Editing a nanobody against a PqqD family protein

The target is a PqqD family protein from Dyadobacter: MKYQLTSDQISSKVAGETVILNHNKGAYFGLDEVGVLIWDTLEKGPQTIDSLCDVVTQTYDVDMDTCKEDIDSLLKDLISEKLVEEIK

The starting binder is a nanobody, numbered sequentially along its chain: QVQLVESGGGLVQAGGSLRLSCAASGIIVSNYVMAWYRQDPGKQRALVARIKTDGSTDYDDSVKGRFTISRDNAKNTVHLQMNSLKPEDTAVYYCNAGREETGFSYWGQGTQVTVSS

Predicted structure:
Amino acid sequence: MKYQLTSDQISSKVAGETVILNHNKGAYFGLDEVGVLIWDTLEKGPQTIDSLCDVVTQTYDVDMDTCKEDIDSLLKDLISEKLVEEIK
Amino acid sequence: QVQLVESGGGLVQAGGSLRLSCAASGIIVSNYVMAWYRQDPGKQRALVARIKTDGSTDYDDSVKGRFTISRDNAKNTVHLQMNSLKPEDTAVYYCNAGREETGFSYWGQGTQVTVSS
């Protein structure tokens, strides 16, 4: 399963590594520093949970099972707000 | 979808008080880390106060003893009681609802607070 950013997004960077995302429905979203790393990786193209975990575990000291669980939860949040979509 | 609506801002004299409210829909505030941020002119948003899911609170040093964050679960709202206001407290105040495990959050549109000397 691969994931990618949807279209029609406006994003900006805020001090302290939080990204404020402006979506068509006038809602603002934020990501913490791990979320920003995942977002930046998705900006490069479609990713799997495994490829996102590789990036996160290279930067942060977190075990692989916890990383996959946290990334899966974040992706569900992003999909629910139509910021990310699943592709084959 | 999720919406956070701030209210209670306005113009107040130094030494006065304001009570900000953040009405949430699409989420249950007790399941989120709720926070108030403020944006000074020409600066980025900064944390003012935070209430975590377990009820513990954090405050910026500049507002400790003057501001109190609280949660009303029955009304699904979060409040910021602002006492002993100073001109330096003048800013746009934003409500934020963050998911503890993912770092994903929602922002309100903000409410202006202006403290005149």

All structures and binding effects here are computed rather than measured, and they may be mistaken.

Would the binder bind better or worse after Asn31Asp+Tyr32Val? Better, according to the prediction. Both positions lie in the binder's first binding loop, CDR1, and neither holds a contact with the target before or after. Elsewhere, binder Phe104 gains packing against target Leu31, while binder Gln109 loses its packing against target Tyr28. Any benefit seems indirect and cannot be assigned to either edit. Both are carried forward.

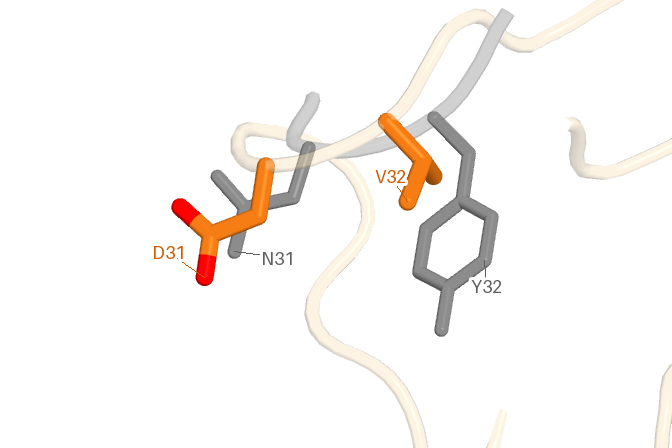
Asn31Asp+Tyr32Val, with old side chains gray and new ones orange; target residues are blue in close-ups, but none is near enough to draw here. Dashes in these pictures mark polar contacts in a single prediction; the text goes by what most predictions agree on, which may be fewer bonds.

How does Gly98Leu+Ser105Tyr rate as a change to the best design so far? Harmful to predicted binding, most likely, so it is dropped. Both edits are in the binder's CDR3 loop, where position 98 has no lasting target contact in either form. Tyr105 keeps serine's backbone hydrogen bond to target Gly30 and adds packing on Gly30 and Leu31, while binder Gln44 loses its packing on target Ala15. A bulky ring may sit awkwardly beside this target strand, though the contacts do not establish that.

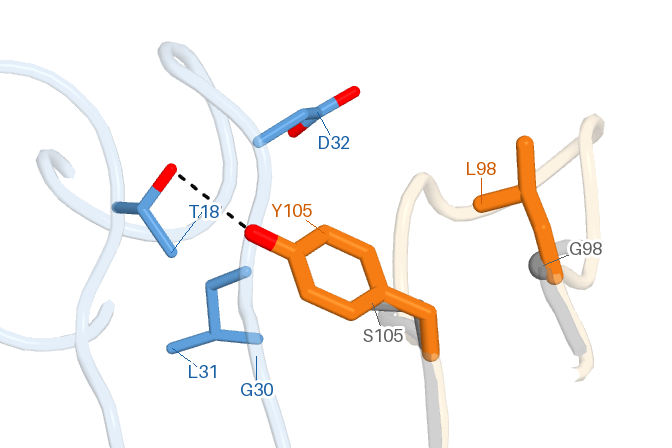
Gly98Leu+Ser105Tyr with target Thr18, Gly30, Leu31 and Asp32.

What does Glu101Trp+Ser105Ala do to complex formation? It is predicted to be strongly disfavoured, and the pair is discarded. In CDR3, Glu101 only grazes target Asp70, and Ser105 bonds to target Gly30 through its backbone. The variant cannot be placed reliably on the target. Alanine could in principle keep that bond, so the old contacts leave the loss unexplained.

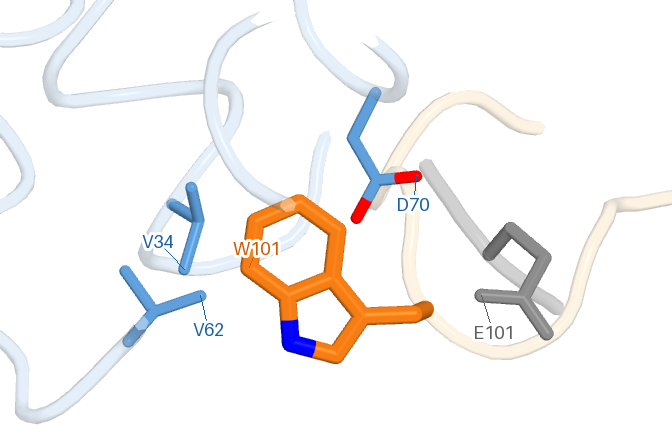
Glu101Trp with target Val34, Val62 and Asp70.

Will Thr57Ile+Arg99Lys let the binder engage the target more strongly? Yes, more strongly in the prediction, and both edits join the best design so far. Position 57 in CDR2 has no stable contact either way. In CDR3, Lys99 preserves arginine's salt bridge to Asp77 on a target helix and also packs against that residue. Lysine's smaller charged tip may fit there more neatly, but its effect is not separated from that of Ile57.

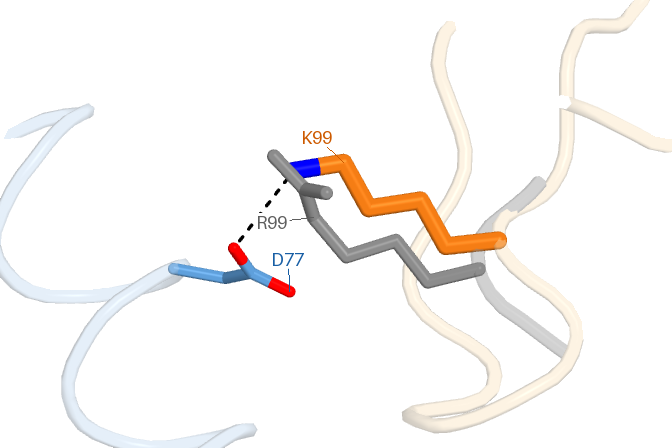
Arg99Lys with target Asp77.

What is the net effect of adding Asp54Ser+Asp58Asn to the best design so far? No net effect on binding is predicted, and the edits are not kept. They remove two negative charges from CDR2, at positions that do not engage the target before or after. Binder Gln109 loses its hydrogen bond to the backbone of target Gly26, apparently at little cost.

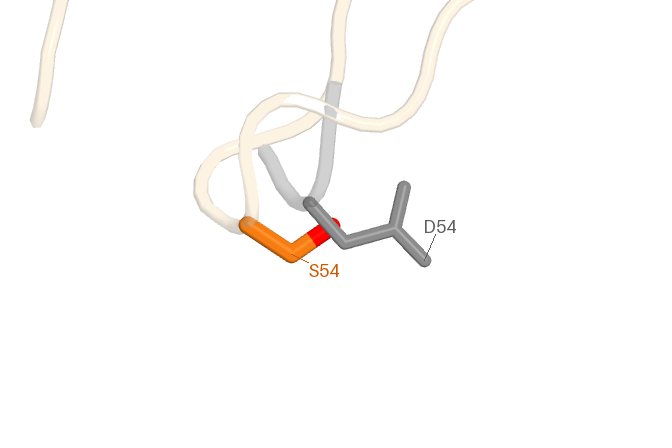
Asp54Ser, with no target residue near enough to draw.

Where does the Val33Gly+Gly98Leu variant stand relative to the best design so far? Ahead in predicted binding, so both edits are carried forward. Neither position 33 in CDR1 nor position 98 in CDR3 touches the target steadily in either form, so contacts do not explain the gain. Removing one side chain while adding another may alter how the loops settle. Leu98 also appears in the unfavourable pairing with Tyr105, which suggests that the accompanying edit matters.

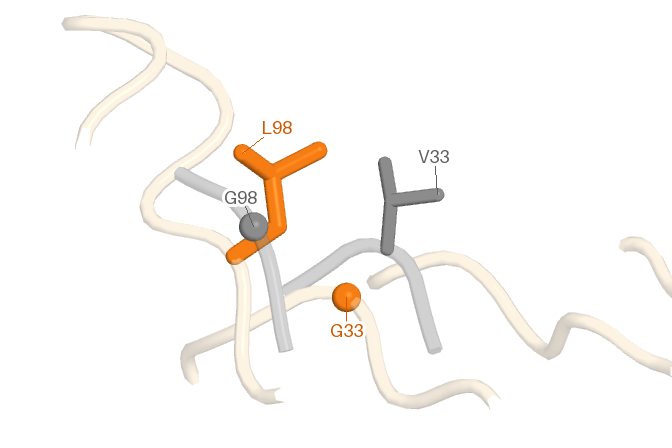
Val33Gly+Gly98Leu, with no target residue near enough to draw.

Would binding be better or worse after Gly103Glu+Phe104Arg? Far worse, the prediction suggests, and the edits are dropped. Beforehand, binder Gly103 shares a backbone hydrogen bond with target Asp32, and binder Phe104 nestles among target Phe29, Leu31, Leu74, Asp77, Leu78, Glu81 and Leu83. The variant has no dependable bound arrangement. Arginine would bring charge into a largely oily pocket, and glutamate would sit near an acidic residue, so either could be responsible.

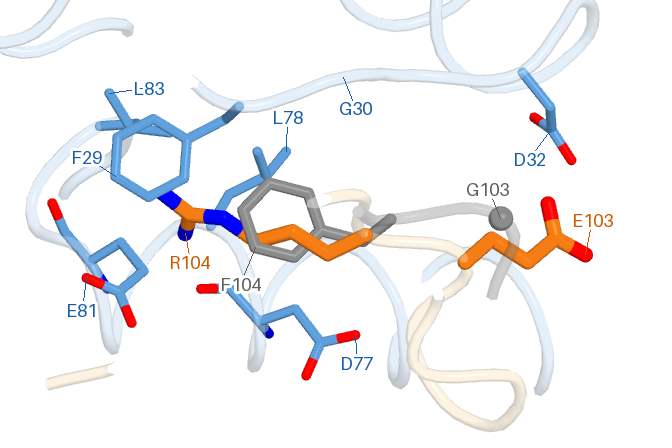
Gly103Glu+Phe104Arg laid onto the earlier design's pose, with target Phe29, Asp32, Asp77, Leu78, Glu81 and Leu83.

How should Thr102Trp+Ser105Thr be rated? Most likely very harmful to modelled binding, so it is set aside. Thr102 in CDR3 rests against Ser73 and Leu74 of the target helix and hydrogen bonds to Asp77, while binder Ser105 pairs with target Gly30. After the edits, the binder's placement is uncertain. Tryptophan is much larger than threonine and lacks its hydroxyl, and a branched side chain at 105 may crowd the backbone pairing.

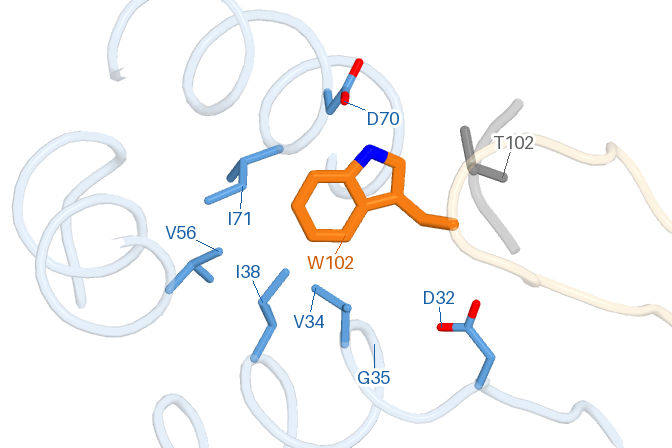
Thr102Trp with target Asp32, Val34, Gly35, Ile38, Val56, Asp70 and Ile71.

What outcome does Thr102Arg+Ser105Thr have for complex formation? The complex is predicted to be heavily disfavoured, and neither edit stays. The same contacts with the target helix and Gly30 are at stake, and again no convincing complex emerges. Long, charged arginine may be a poor substitute for compact threonine. However, this trial and the previous one share Ser105Thr, so position 102 cannot take the blame alone.

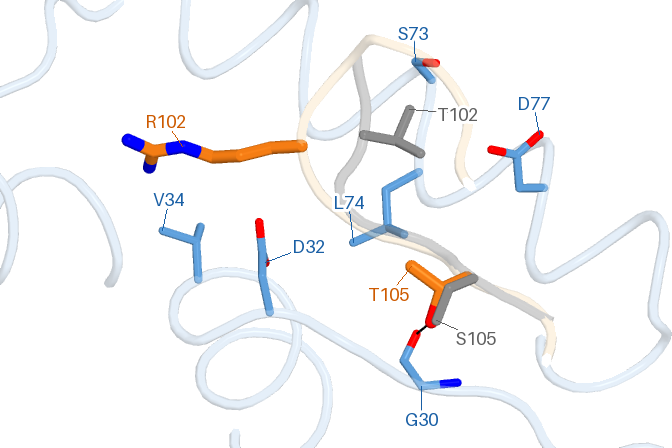
Thr102Arg+Ser105Thr with target Gly30, Asp32, Val34, Ser73, Leu74 and Asp77.

Will Phe104Tyr+Tyr106Gly make the binder hold the target more strongly? No, much less strongly by prediction, and the pair is rejected. Tyr106 in CDR3 lies against target Phe29 and Glu81 and hydrogen bonds to the latter, which glycine has no side chain to do. Tyrosine at 104 adds a hydroxyl that may be costly to bury among the target's leucines. Both explanations are inferences, since the variant's bound position is unresolved.

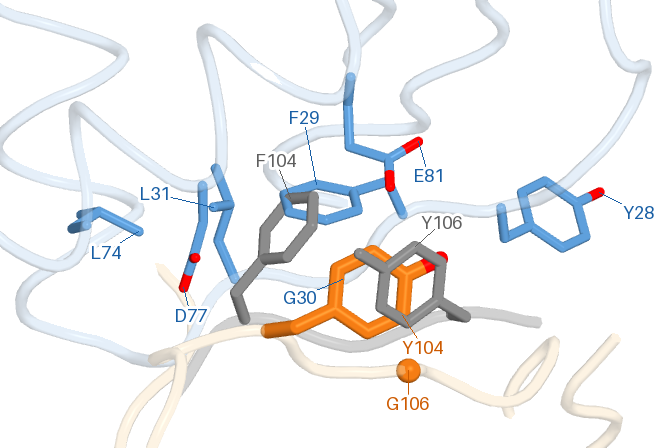
Phe104Tyr+Tyr106Gly with target Tyr28, Phe29, Leu31, Leu74, Asp77 and Glu81.

What is the net effect on binding of Thr102Phe+Tyr106His? A large predicted loss, so the best design so far stands. Phe102 gives up threonine's contacts with target Ser73 and Asp77, packs against Val34, Gly35, Ile38, Asp70, Ile71 and Leu74, and takes over the backbone bond to target Asp32 from binder Gly103. His106 still touches target Phe29 and bonds to Glu81, but no longer packs on Glu81. Binder Gln1 and Val2 now reach target Glu81, and binder Glu101 meets target Ser73. The loop appears to shift around the new ring, and the added contacts do not seem to repay the disturbance.

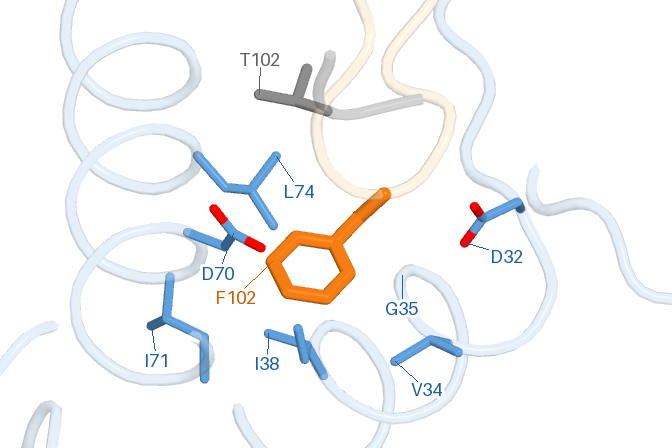
Thr102Phe, with the old binder laid onto the new pose, beside target Asp32, Val34, Gly35, Ile38, Asp70, Ile71 and Leu74.

Where does Ser105Tyr+Tyr106Arg place the binder against the best design so far? Behind it in computed binding, so the edits are left out. Tyr105 keeps the backbone bond to target Gly30, hydrogen bonds to Glu17, and packs against Glu17, Phe29, Gly30 and Leu31. Arg106 retains packing on target Phe29 and Glu81 and forms salt bridges with Asp77 and Glu81. Yet binder Thr102 loses target Ser73 and Asp77, and binder Trp107 loses target Phe29. Attractive local chemistry may come at the expense of the neighbours' fit.

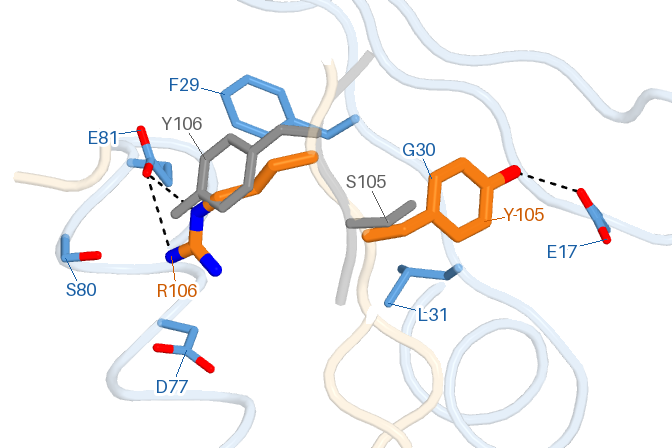
Ser105Tyr+Tyr106Arg with target Glu17, Phe29, Gly30, Leu31, Asp77 and Glu81.

Would the binder do better or worse with Gly103Thr+Ser105Met? Much worse in predicted binding, and the pair is not kept. Thr103 touches and hydrogen bonds to target Asp32, but glycine's backbone-to-backbone bond is gone. Met105 keeps its backbone bond to target Gly30 and adds packing on Gly30 and Leu31. Glycine may allow a loop shape that residues with side chains struggle to adopt, though bulk at 105 could also contribute.

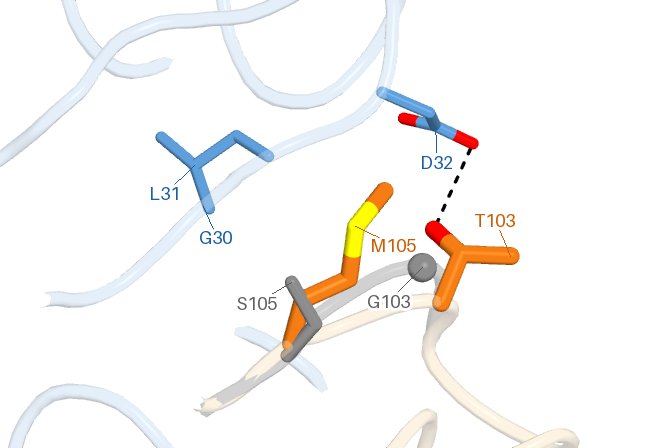
Gly103Thr+Ser105Met with target Gly30, Leu31 and Asp32.

How does Gly103Ser+Phe104Leu rate as a modification? Very harmful, most likely, to predicted binding, and it is dropped. Even small Ser103 loses the backbone pairing with target Asp32, although it still contacts and hydrogen bonds to it. Leu104 keeps target Phe29, Asp77 and Leu78 but misses Leu31, Leu74, Glu81 and Leu83, suggesting that it underfills the pocket. An extra hydrogen bond from binder Ser105 to the backbone of target Gly30 does not rescue the pair.

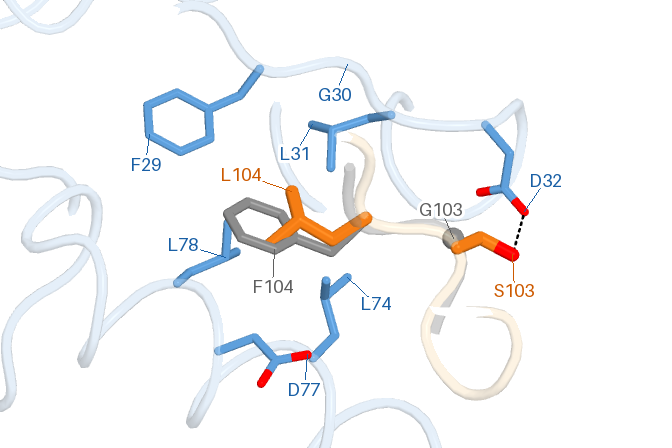
Gly103Ser+Phe104Leu with target Phe29, Leu31, Asp32, Leu74, Asp77 and Leu78.

How does Lys99Arg+Ser105Tyr affect complex formation? It is predicted to be strongly disfavoured, so neither edit is adopted. Arg99 keeps both the packing and the salt bridge with target Asp77, and Tyr105 again adds packing on target Gly30 and Leu31 while keeping its backbone bond. Target Glu81 gains a hydrogen bond from the backbone of binder Val2 but loses the one from binder Tyr106. These modest changes hardly explain so large a loss, although every pairing that includes Tyr105 fares poorly.

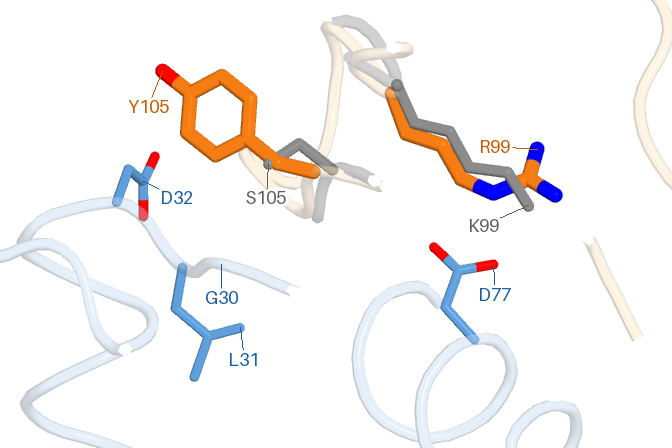
Lys99Arg+Ser105Tyr with target Gly30, Leu31, Asp32 and Asp77.

Will Phe104Ile+Ser105Glu let the binder engage more strongly? No, it is expected to engage far less strongly, and the edits are discarded. Where the best design so far fills the target pocket and pairs with target Gly30, this variant finds no trustworthy fit. Branched isoleucine probably cannot reproduce the reach of a flat ring, and glutamate adds negative charge near an already acidic surface.

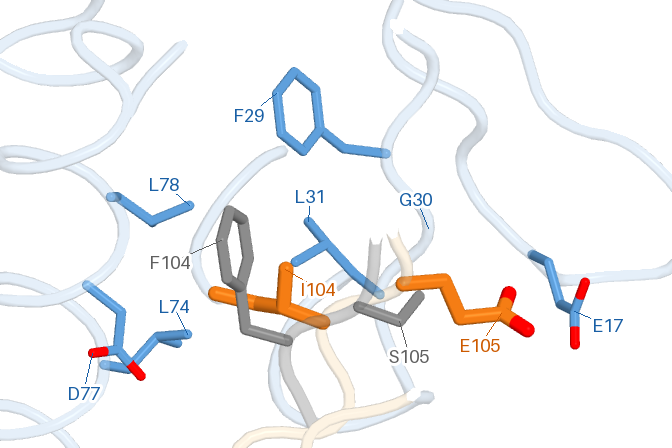
Phe104Ile+Ser105Glu with target Glu17, Phe29, Gly30, Leu31, Leu74, Asp77 and Leu78.

What is the net result for binding of Phe104Leu+Ser105Gly? A large net loss is predicted, and the pair is left out. Gly105 preserves the backbone bond to target Gly30, and binder Gln1 gains a hydrogen bond to target Lys25. Leu104 again reaches only target Phe29, Asp77 and Leu78. The same shrunken packing in both leucine variants points to the missing ring, though glycine may also loosen the loop.

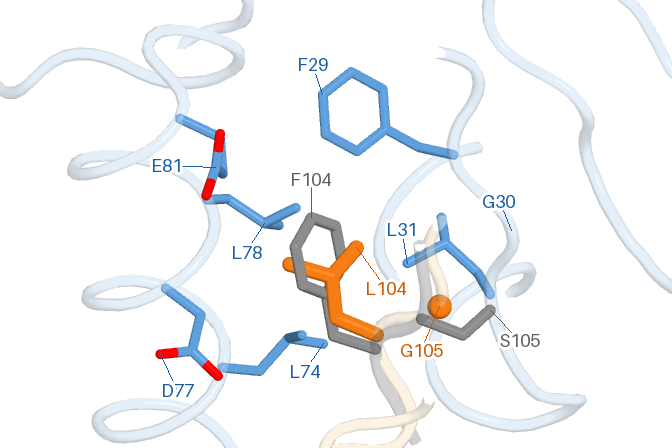
Phe104Leu+Ser105Gly with target Phe29, Gly30, Leu31, Leu74, Asp77, Leu78 and Glu81.

Which design is best overall? The one carrying Asn31Asp+Tyr32Val+Val33Gly+Thr57Ile+Gly98Leu+Arg99Lys, which has a confidently modelled interface and is predicted to bind far better than the start.

Its sequence is: QVQLVESGGGLVQAGGSLRLSCAASGIIVSDVGMAWYRQDPGKQRALVARIKTDGSIDYDDSVKGRFTISRDNAKNTVHLQMNSLKPEDTAVYYCNALKEETGFSYWGQGTQVTVSS

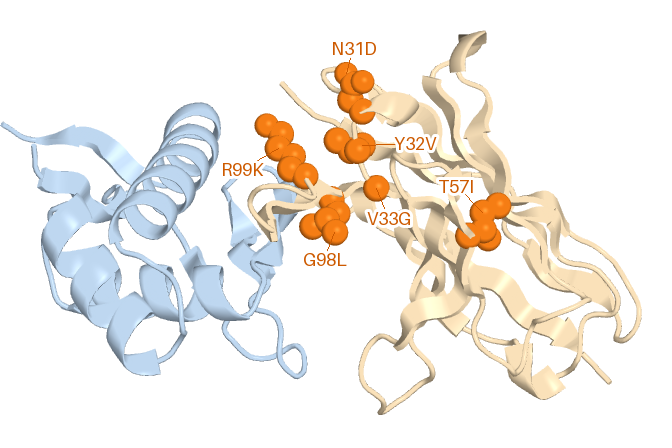
The whole final complex, with the target pale blue, the binder pale orange and side chains that differ from the start as orange spheres.

What does this target want from a binder? The predictions favour a CDR3 that runs along the target's strand while gripping its helix. Binder Gly103, Ser105 and framework Trp107 pair backbone to backbone with target Asp32, Gly30 and Tyr28 respectively, and binder Gln109 bonds to target Gly26. Phenylalanine at binder position 104 fills the largely hydrophobic pocket between strand and helix. Around it, the favoured side chains are a positive lysine at 99 and a compact, hydrogen-bonding threonine at 102, both facing target Asp77, and a tyrosine at 106 that spans target Phe29 and Glu81.

The predictions disfavour bulk at binder position 102, a side chain at 103, a smaller or more polar residue at 104, and the replacements tried at 105 and 106, even when they add contacts. Because the edits come in pairs, these preferences remain inferences. The predicted gains all leave binder residues 102 to 107 intact, keep the positive charge at 99, and otherwise alter positions with no lasting target contact.